# Mutations at the interface of a minibinder and a SAM-dependent methyltransferase

The target is a class I SAM-dependent methyltransferase from Alphaproteobacteria, or possibly one domain of it. Its binding site spans helices, loops and a short stretch of strand, and mixes hydrophobic side chains with several arginines.

Target sequence: MSPAKPASLFDGSDEMFRREASRSRVYGEYGMGASSRWVLSNTDALVLAVDTSEEWVLSVRSAFADEPRLRAQWVDVGPVGEWGRPVSMAKRDAFPSYLSSIWDHAEQPDLVLVDGRFRVASFLTSLLRAKPGTRIIFDDYMNRPHYHVADEVLPSIEHCGRQALFVVPEWIDRPVIDRLRDRFIFVID

Starting binder sequence: MSVIEEMKELLKDPEAREYVEPMLYSTKYSDLKSKKAKEKELKLYYKWLKEYLKDLKKKKKKKKK

Predicted complex (target, then binder):
Amino acid sequence: MSPAKPASLFDGSDEMFRREASRSRVYGEYGMGASSRWVLSNTDALVLAVDTSEEWVLSVRSAFADEPRLRAQWVDVGPVGEWGRPVSMAKRDAFPSYLSSIWDHAEQPDLVLVDGRFRVASFLTSLLRAKPGTRIIFDDYMNRPHYHVADEVLPSIEHCGRQALFVVPEWIDRPVIDRLRDRFIFVID
Amino acid sequence: MSVIEEMKELLKDPEAREYVEPMLYSTKYSDLKSKKAKEKELKLYYKWLKEYLKDLKKKKKKKKK
């Protein structure tokens, strides 16, 4: 038996993430890295991923060359610093492309990870684009109160470490959510 | 005047407040490690807000007849 527990994919716990990803057929991901690699190595899911960091996109593509389940897109938002944060608003017209990227496929995500930039806007875009029953995991949710506006729109149903799980309902107030997303589209965190 | 003070002055404008509050709150709790990095991000937001508010005022003047 292997006694060693794999290193956690996220600060805190990754048990909820691993459970949900193991059940996913189409995995959507805002923010590439260890989670992208884990899903590709440990599941059969199609991976629809986006990142503002060209380096992160190329790193995962390079590690999984010729992998037909990986569809990764770099969205050029201009020069980026730490964690893919844009350092200028000059390319802000590209921010909507980042938000829509994982949804611009014939296959639609049944699980979304929010772990990149523009997290509130990414979450709200997912509510607008997803089919009812789609699961959304919001990373660093529990420890960053500025993300908790998401609970005002849709209560989370499970918490694990720093992550919260949401399930897209049958009905959402689309005009309200769309207006709220417009307020957050420029919030980089 | 510091960029934080300039951003807080924008809270007096109802149209700016909706953008400023999430920007101040998110920067405070962000994964940026230093005060200097947080101030740099707030300057980036402030520059954009000034341009946005200027454009919004032009639209209102054209509609007001």

The binder has 65 residues, so every higher number below belongs to the target. Binder helix 2 lies against target Pro145, His146, Arg183 and Phe184, while helix 3 covers the patch around Met89, Phe186 and Ile188. All structures and binding effects are computational predictions, with no experimental measurement behind them. Each step mutates the running best, initially the starting design.

## Step 1: E21P/S26N/W48Y

The predicted effect of E21P/S26N/W48Y on binding is a large reduction. The variant has no reliable placement on the target and is dropped. Proline may disrupt helix 2, and tyrosine changes the ring that meets target Met89, Arg92 and Phe186, but neither cause is isolated.

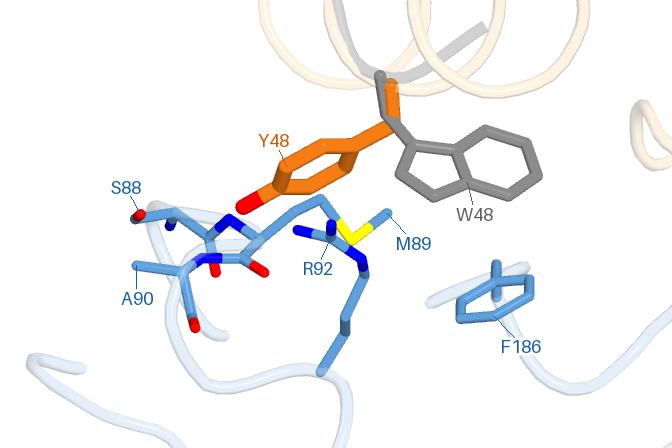
W48Y overlaid on the earlier pose near target Met89, Arg92 and Phe186, with the old side chain gray, the new one orange and target residues blue. Throughout, dashed lines are the polar contacts of just the one model drawn; the discussion ignores those that don't recur across predictions.

## Step 2: E18R/S26F/E41L

With E18R/S26F/E41L included, the binder is expected to track the running best closely. The pose shifts, and binder Arg18 forms a salt bridge with target Asp182 in place of the one to Arg183. Phe26 reaches beyond target His146 to Tyr147, Val187 and Asp189, but binder positions 31 and 41 lose their bridges to Arg85. Gains and losses may cancel, and the mutations are not kept.

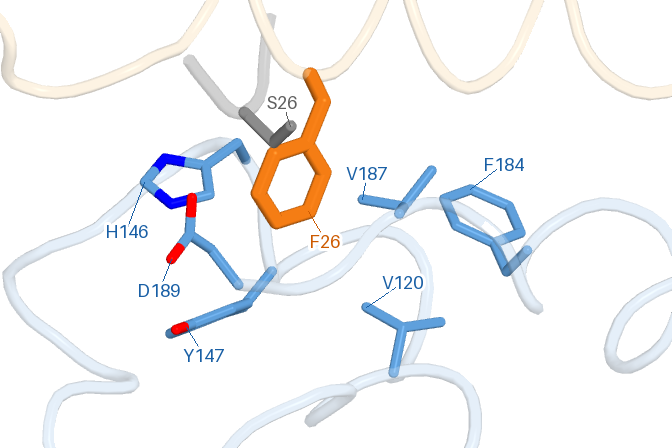
S26F beside target His146, Tyr147, Val187 and Asp189.

## Step 3: S30K/W48I

The S30K/W48I variant, modelled with the target, is seemingly a much weaker binder and is discarded. No dependable complex emerges. Isoleucine may cover the patch at target Met89 and Phe186 less well than tryptophan, although replacing the small Ser30 beside Asp189 could also be responsible.

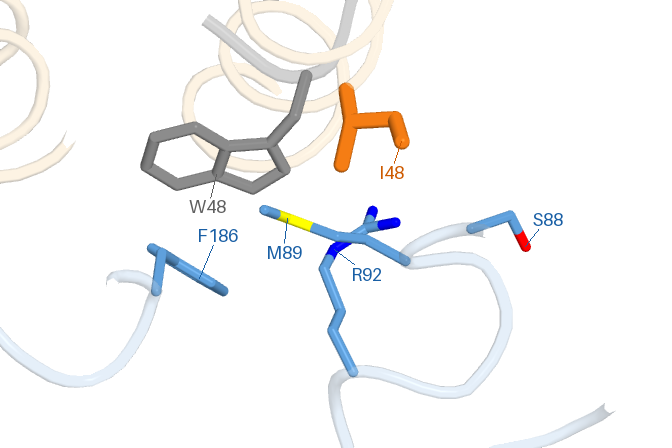
W48I near target Met89, Arg92 and Phe186.

## Step 4: P22Q/Y25S/S30E

Computationally, the binder carrying P22Q/Y25S/S30E compares very unfavorably with the running best and is set aside. Its position on the target is uncertain. The mutations remove the rings that rested on target Phe184, Pro145 and His146 and put an acid where it could repel Asp189, all plausible costs.

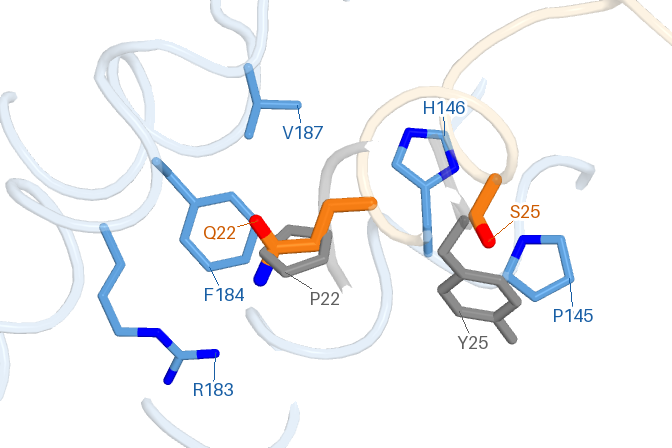
P22Q and Y25S near target Pro145, His146 and Phe184.

## Step 5: S26P/L32F/Y45W

When modelled, S26P/L32F/Y45W appears to impair binding severely and is not retained. No clear binding mode remains. Proline may distort helix 2, and tryptophan lacks the hydroxyl with which binder Tyr45 probably hydrogen-bonds to the backbone of target Ile188.

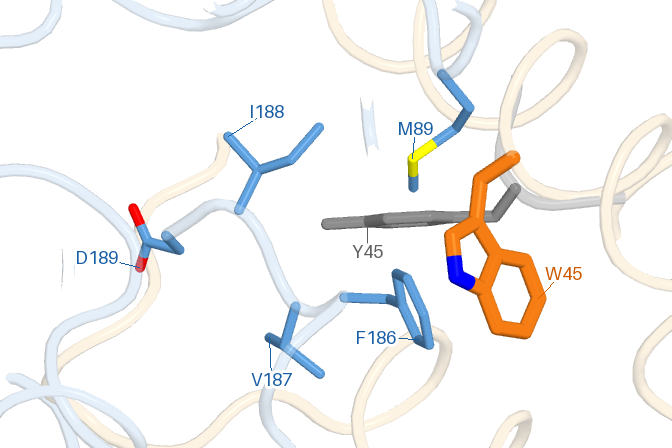
Y45W overlaid on the earlier pose near target Met89, Val187 and Ile188.

## Step 6: Y29F/L44M

Y29F/L44M in the binder greatly weakens predicted binding and is dropped. In the running best, Tyr29 rests on target Pro145 and His146, and Leu44 on Val87, Ser88 and Met89. Both mutations are conservative, and with no trustworthy pose for the variant, the contacts do not explain the loss.

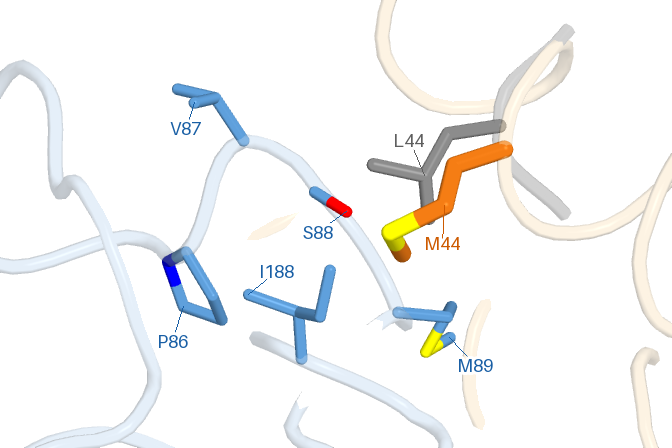
L44M overlaid on the earlier pose near target Val87, Ser88 and Met89.

## Step 7: E6K/D31N/E41D

Judged against the running best, the computed effect of E6K/D31N/E41D is neutral. Binder Asn31 stays against target Arg144, giving up salt bridges to Arg85 and Arg117 but also shedding a like charge near Asp189, perhaps an even trade. Asp41 preserves its own bridge to Arg85, and position 6 makes no lasting contact. The starting design remains the running best.

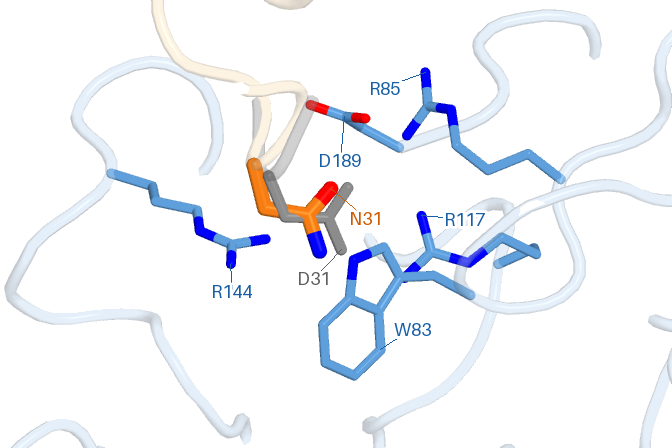
D31N among target Arg85, Arg117, Arg144 and Asp189.

## Step 8: D31E/Y45I

As long as it carries D31E/Y45I, the binder is expected to fall far short of the running best. The variant cannot be placed with confidence and is discarded. Isoleucine cannot reproduce a side-chain hydrogen bond to target Ile188, and the longer Glu31 may fit poorly among the target's arginines.

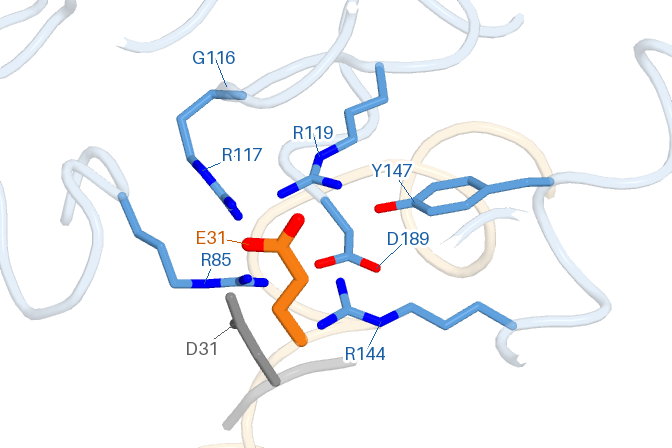
D31E overlaid on the earlier pose near target Arg85, Arg117, Arg144 and Asp189.

## Step 9: Y25K/S30I

In the modelled complex, Y25K/S30I seems a much weaker binder and is not kept. Its pose is unreliable. Lysine removes the aromatic ring lying on target Pro145 and His146, while branched isoleucine may suit the binder loop beside Asp189 poorly.

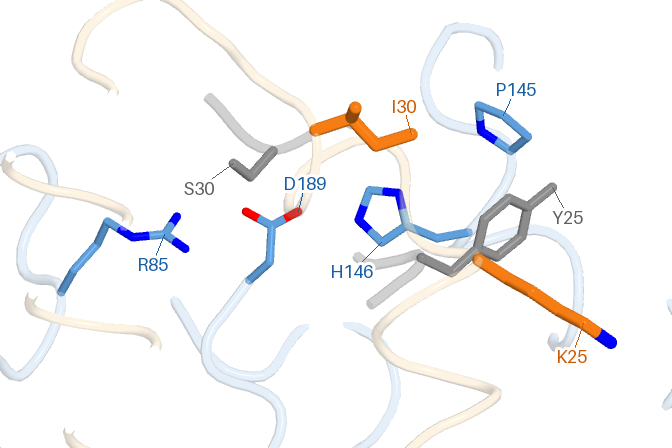
Y25K and S30I overlaid on the earlier pose near target Pro145, His146 and Asp189.

## Step 10: S26A/S30W

The binder carrying S26A/S30W is computed to bind far less favorably than the running best and is dropped. It finds no well-defined position. The original serines touch target His146 and Asp189, respectively. Lysine, glutamate, isoleucine and tryptophan at binder position 30 all accompany large losses, suggesting a need for a small residue, though none is tested alone.

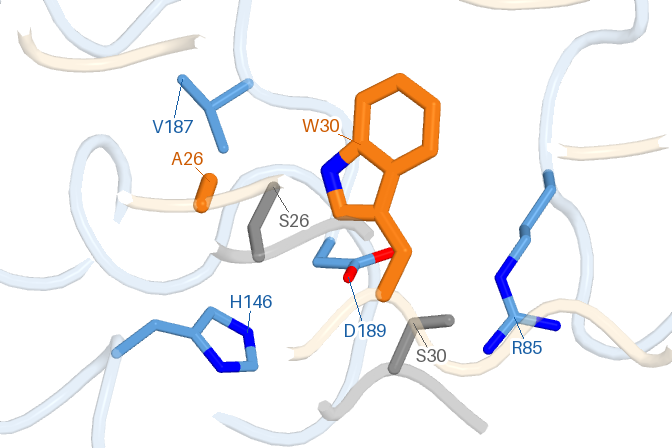
S30W and S26A near target Arg85, His146 and Asp189.

## Step 11: L11A/L44F

What is modelled here is L11A/L44F, and it appears to enhance binding. Binder Phe44 keeps leucine's contacts with target Ser88 and Met89 and exchanges Val87 for Ile188. Position 11 has no steady contact before or after, so a better fit of the ring on this largely hydrophobic patch is the likelier cause.

Elsewhere, binder Glu18, Glu21 and Pro22 gain interactions with target Arg183. Tyr25 leaves Pro145, and Asp31 loses both its bridge to Arg85 and its proximity to Asp189. This variant becomes the running best.

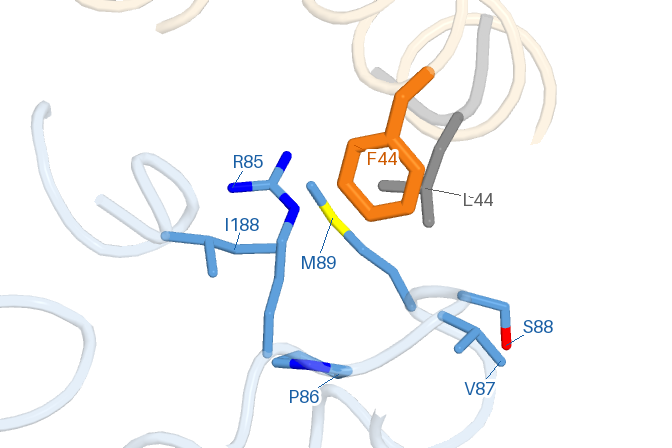
L44F beside target Ser88, Met89 and Ile188.

## Step 12: D13E/L32I/W48F

D13E/L32I/W48F in the binder strengthens predicted binding. In the running best, Trp48 now touches only target Ser88 and Met89, whereas Phe48 lies against Met89, Arg92 and Phe186. The smaller ring may settle more easily alongside binder Phe44, one helical turn away. Positions 13 and 32 have no persistent target contact in either design, although indirect effects are possible. All three mutations are carried forward.

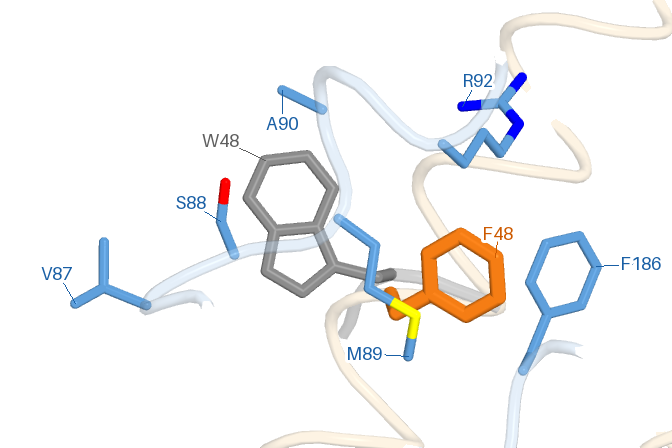
W48F beside target Met89, Arg92 and Phe186.

## Step 13: Y29T/E41D/D55E

The predicted effect of Y29T/E41D/D55E is a reduction in binding, so the running best stands. Binder Thr29 hydrogen-bonds to the backbone of target His146 but loses tyrosine's packing against Pro145 and His146. The two exchanged acids keep their bridges to target Arg85 and Arg92, which points to the missing ring as the probable cost.

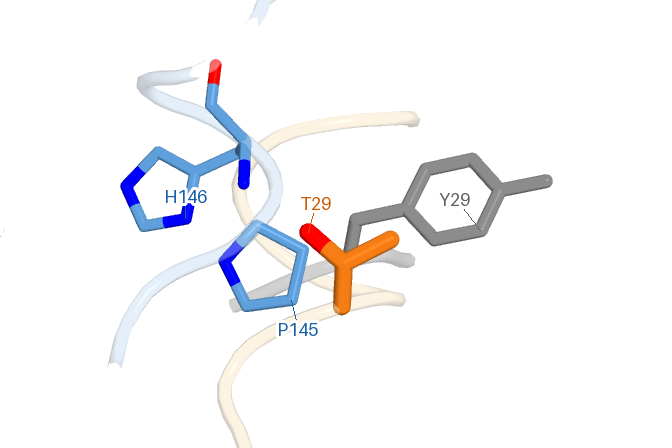
Y29T beside target Pro145 and His146.

## Step 14: Y19I/M23L

With Y19I/M23L, the binder is expected to stay about level with the running best. Binder Ile19 retains target Phe186 but loses Arg183, while Leu23 sits against Phe186 and Val187, which methionine only grazed. Binder Tyr45 also loses packing on Met89 and Val187. Contact seems to be redistributed without net gain, and the pair is not adopted.

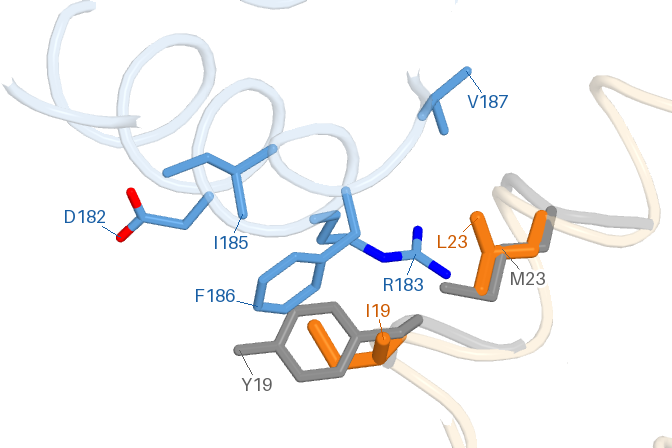
Y19I and M23L near target Arg183, Phe186 and Val187.

## Step 15: Y29E/F44W/F48L

The modelled Y29E/F44W/F48L variant is seemingly a weaker binder and is set aside. Binder Trp44 keeps target Ile188 but trades Ser88 and Met89 for Arg85. Leu48 loses Arg92 and Phe186, and Glu29 loses Pro145. The two phenylalanines may match the patch better than this larger and smaller pair, but position 29 could share the blame.

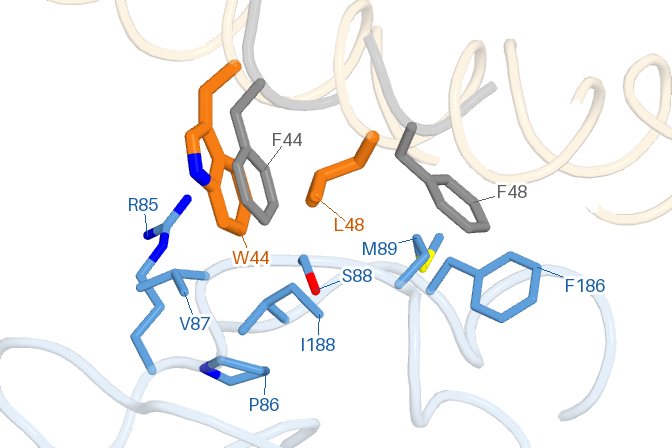
F44W and F48L near target Arg85, Met89, Phe186 and Ile188.

## Step 16: P22W/S26N/D55Q

Computationally, P22W/S26N/D55Q binds unfavorably compared with the running best and is not kept. Binder Trp22 adds contacts with target Val149 and Leu180, and Asn26 hydrogen-bonds to Asp189. However, Gln55 reduces a salt bridge with Arg92 to a hydrogen bond, and target Arg183 loses its bridge to binder Glu21 and its backbone hydrogen bond with Glu18. These losses may outweigh the added packing.

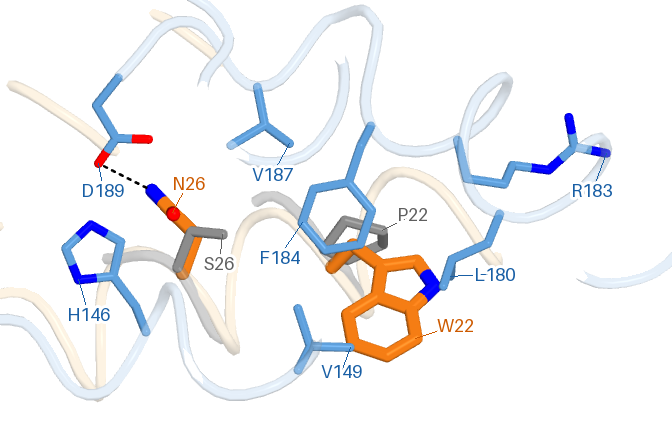
P22W and S26N near target Val149, Leu180, Arg183 and Asp189.

## Step 17: S26N/E41Q/F48Y

In the model, S26N/E41Q/F48Y appears to impair binding and is dropped. Binder Asn26 again hydrogen-bonds to target Asp189, and Tyr48 keeps phenylalanine's partners, but Gln41 forfeits the salt bridge to Arg85. The lost charge pair or a hydroxyl on the hydrophobic patch could be responsible, as could Asn26, which appears only in variants that fare worse.

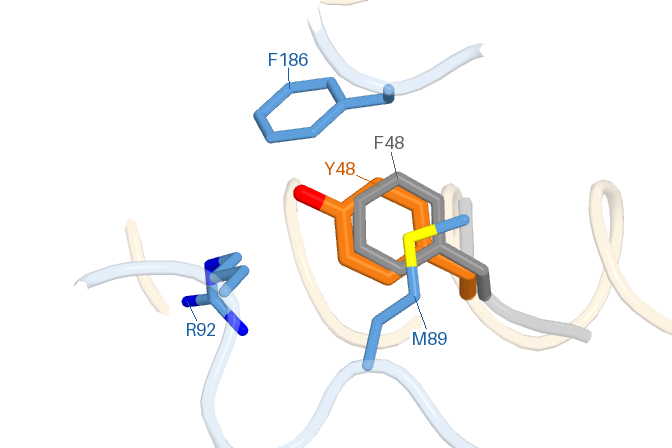
F48Y beside target Met89, Arg92 and Phe186.

## The overall best: L11A/D13E/L32I/L44F/W48F

The design from step 12 is the overall best. It is predicted to bind far better than the starting design, and its interface is modelled with confidence.

Final binder sequence: MSVIEEMKELAKEPEAREYVEPMLYSTKYSDIKSKKAKEKELKFYYKFLKEYLKDLKKKKKKKKK

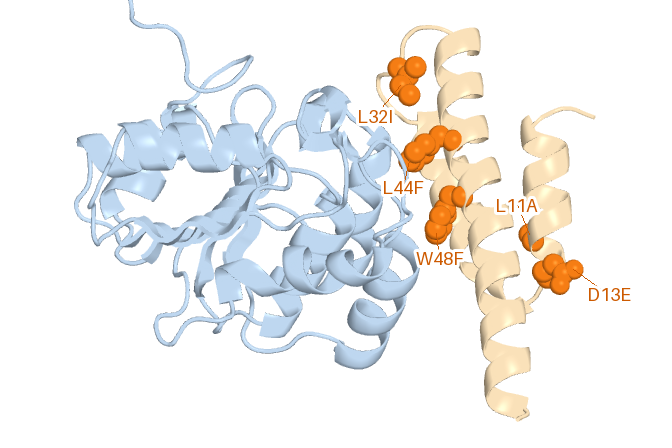
The final complex, with the target pale blue, the binder pale orange and side chains that differ from the start as orange spheres.

## What the target wants from a binder

The predictions favor an aromatic face on binder helix 3 over target Met89, Phe186 and Ile188. This means phenylalanine at positions 44 and 48, Tyr45 hydrogen-bonded to the Ile188 backbone, and Tyr52 against Arg92 and Phe186. On helix 2, they favor keeping Pro22 against target Arg183 and Phe184, and Tyr25 and Tyr29 around His146.

Acidic binder residues complete the interface by pairing with target arginines: Glu18 with Arg179 and Arg183, Glu21 with Arg183, Asp31 with Arg144, Glu41 with Arg85, and Asp55 with Arg92.

Because mutations come in groups, what to avoid is inferred. The predictions argue against new prolines in helix 2, larger residues at position 30, asparagine at 26, and loss of the aromatic rings at 25, 29, 45 or 48. Extra packing brings no predicted gain in the variants that give up the salt bridge at position 41 or 55.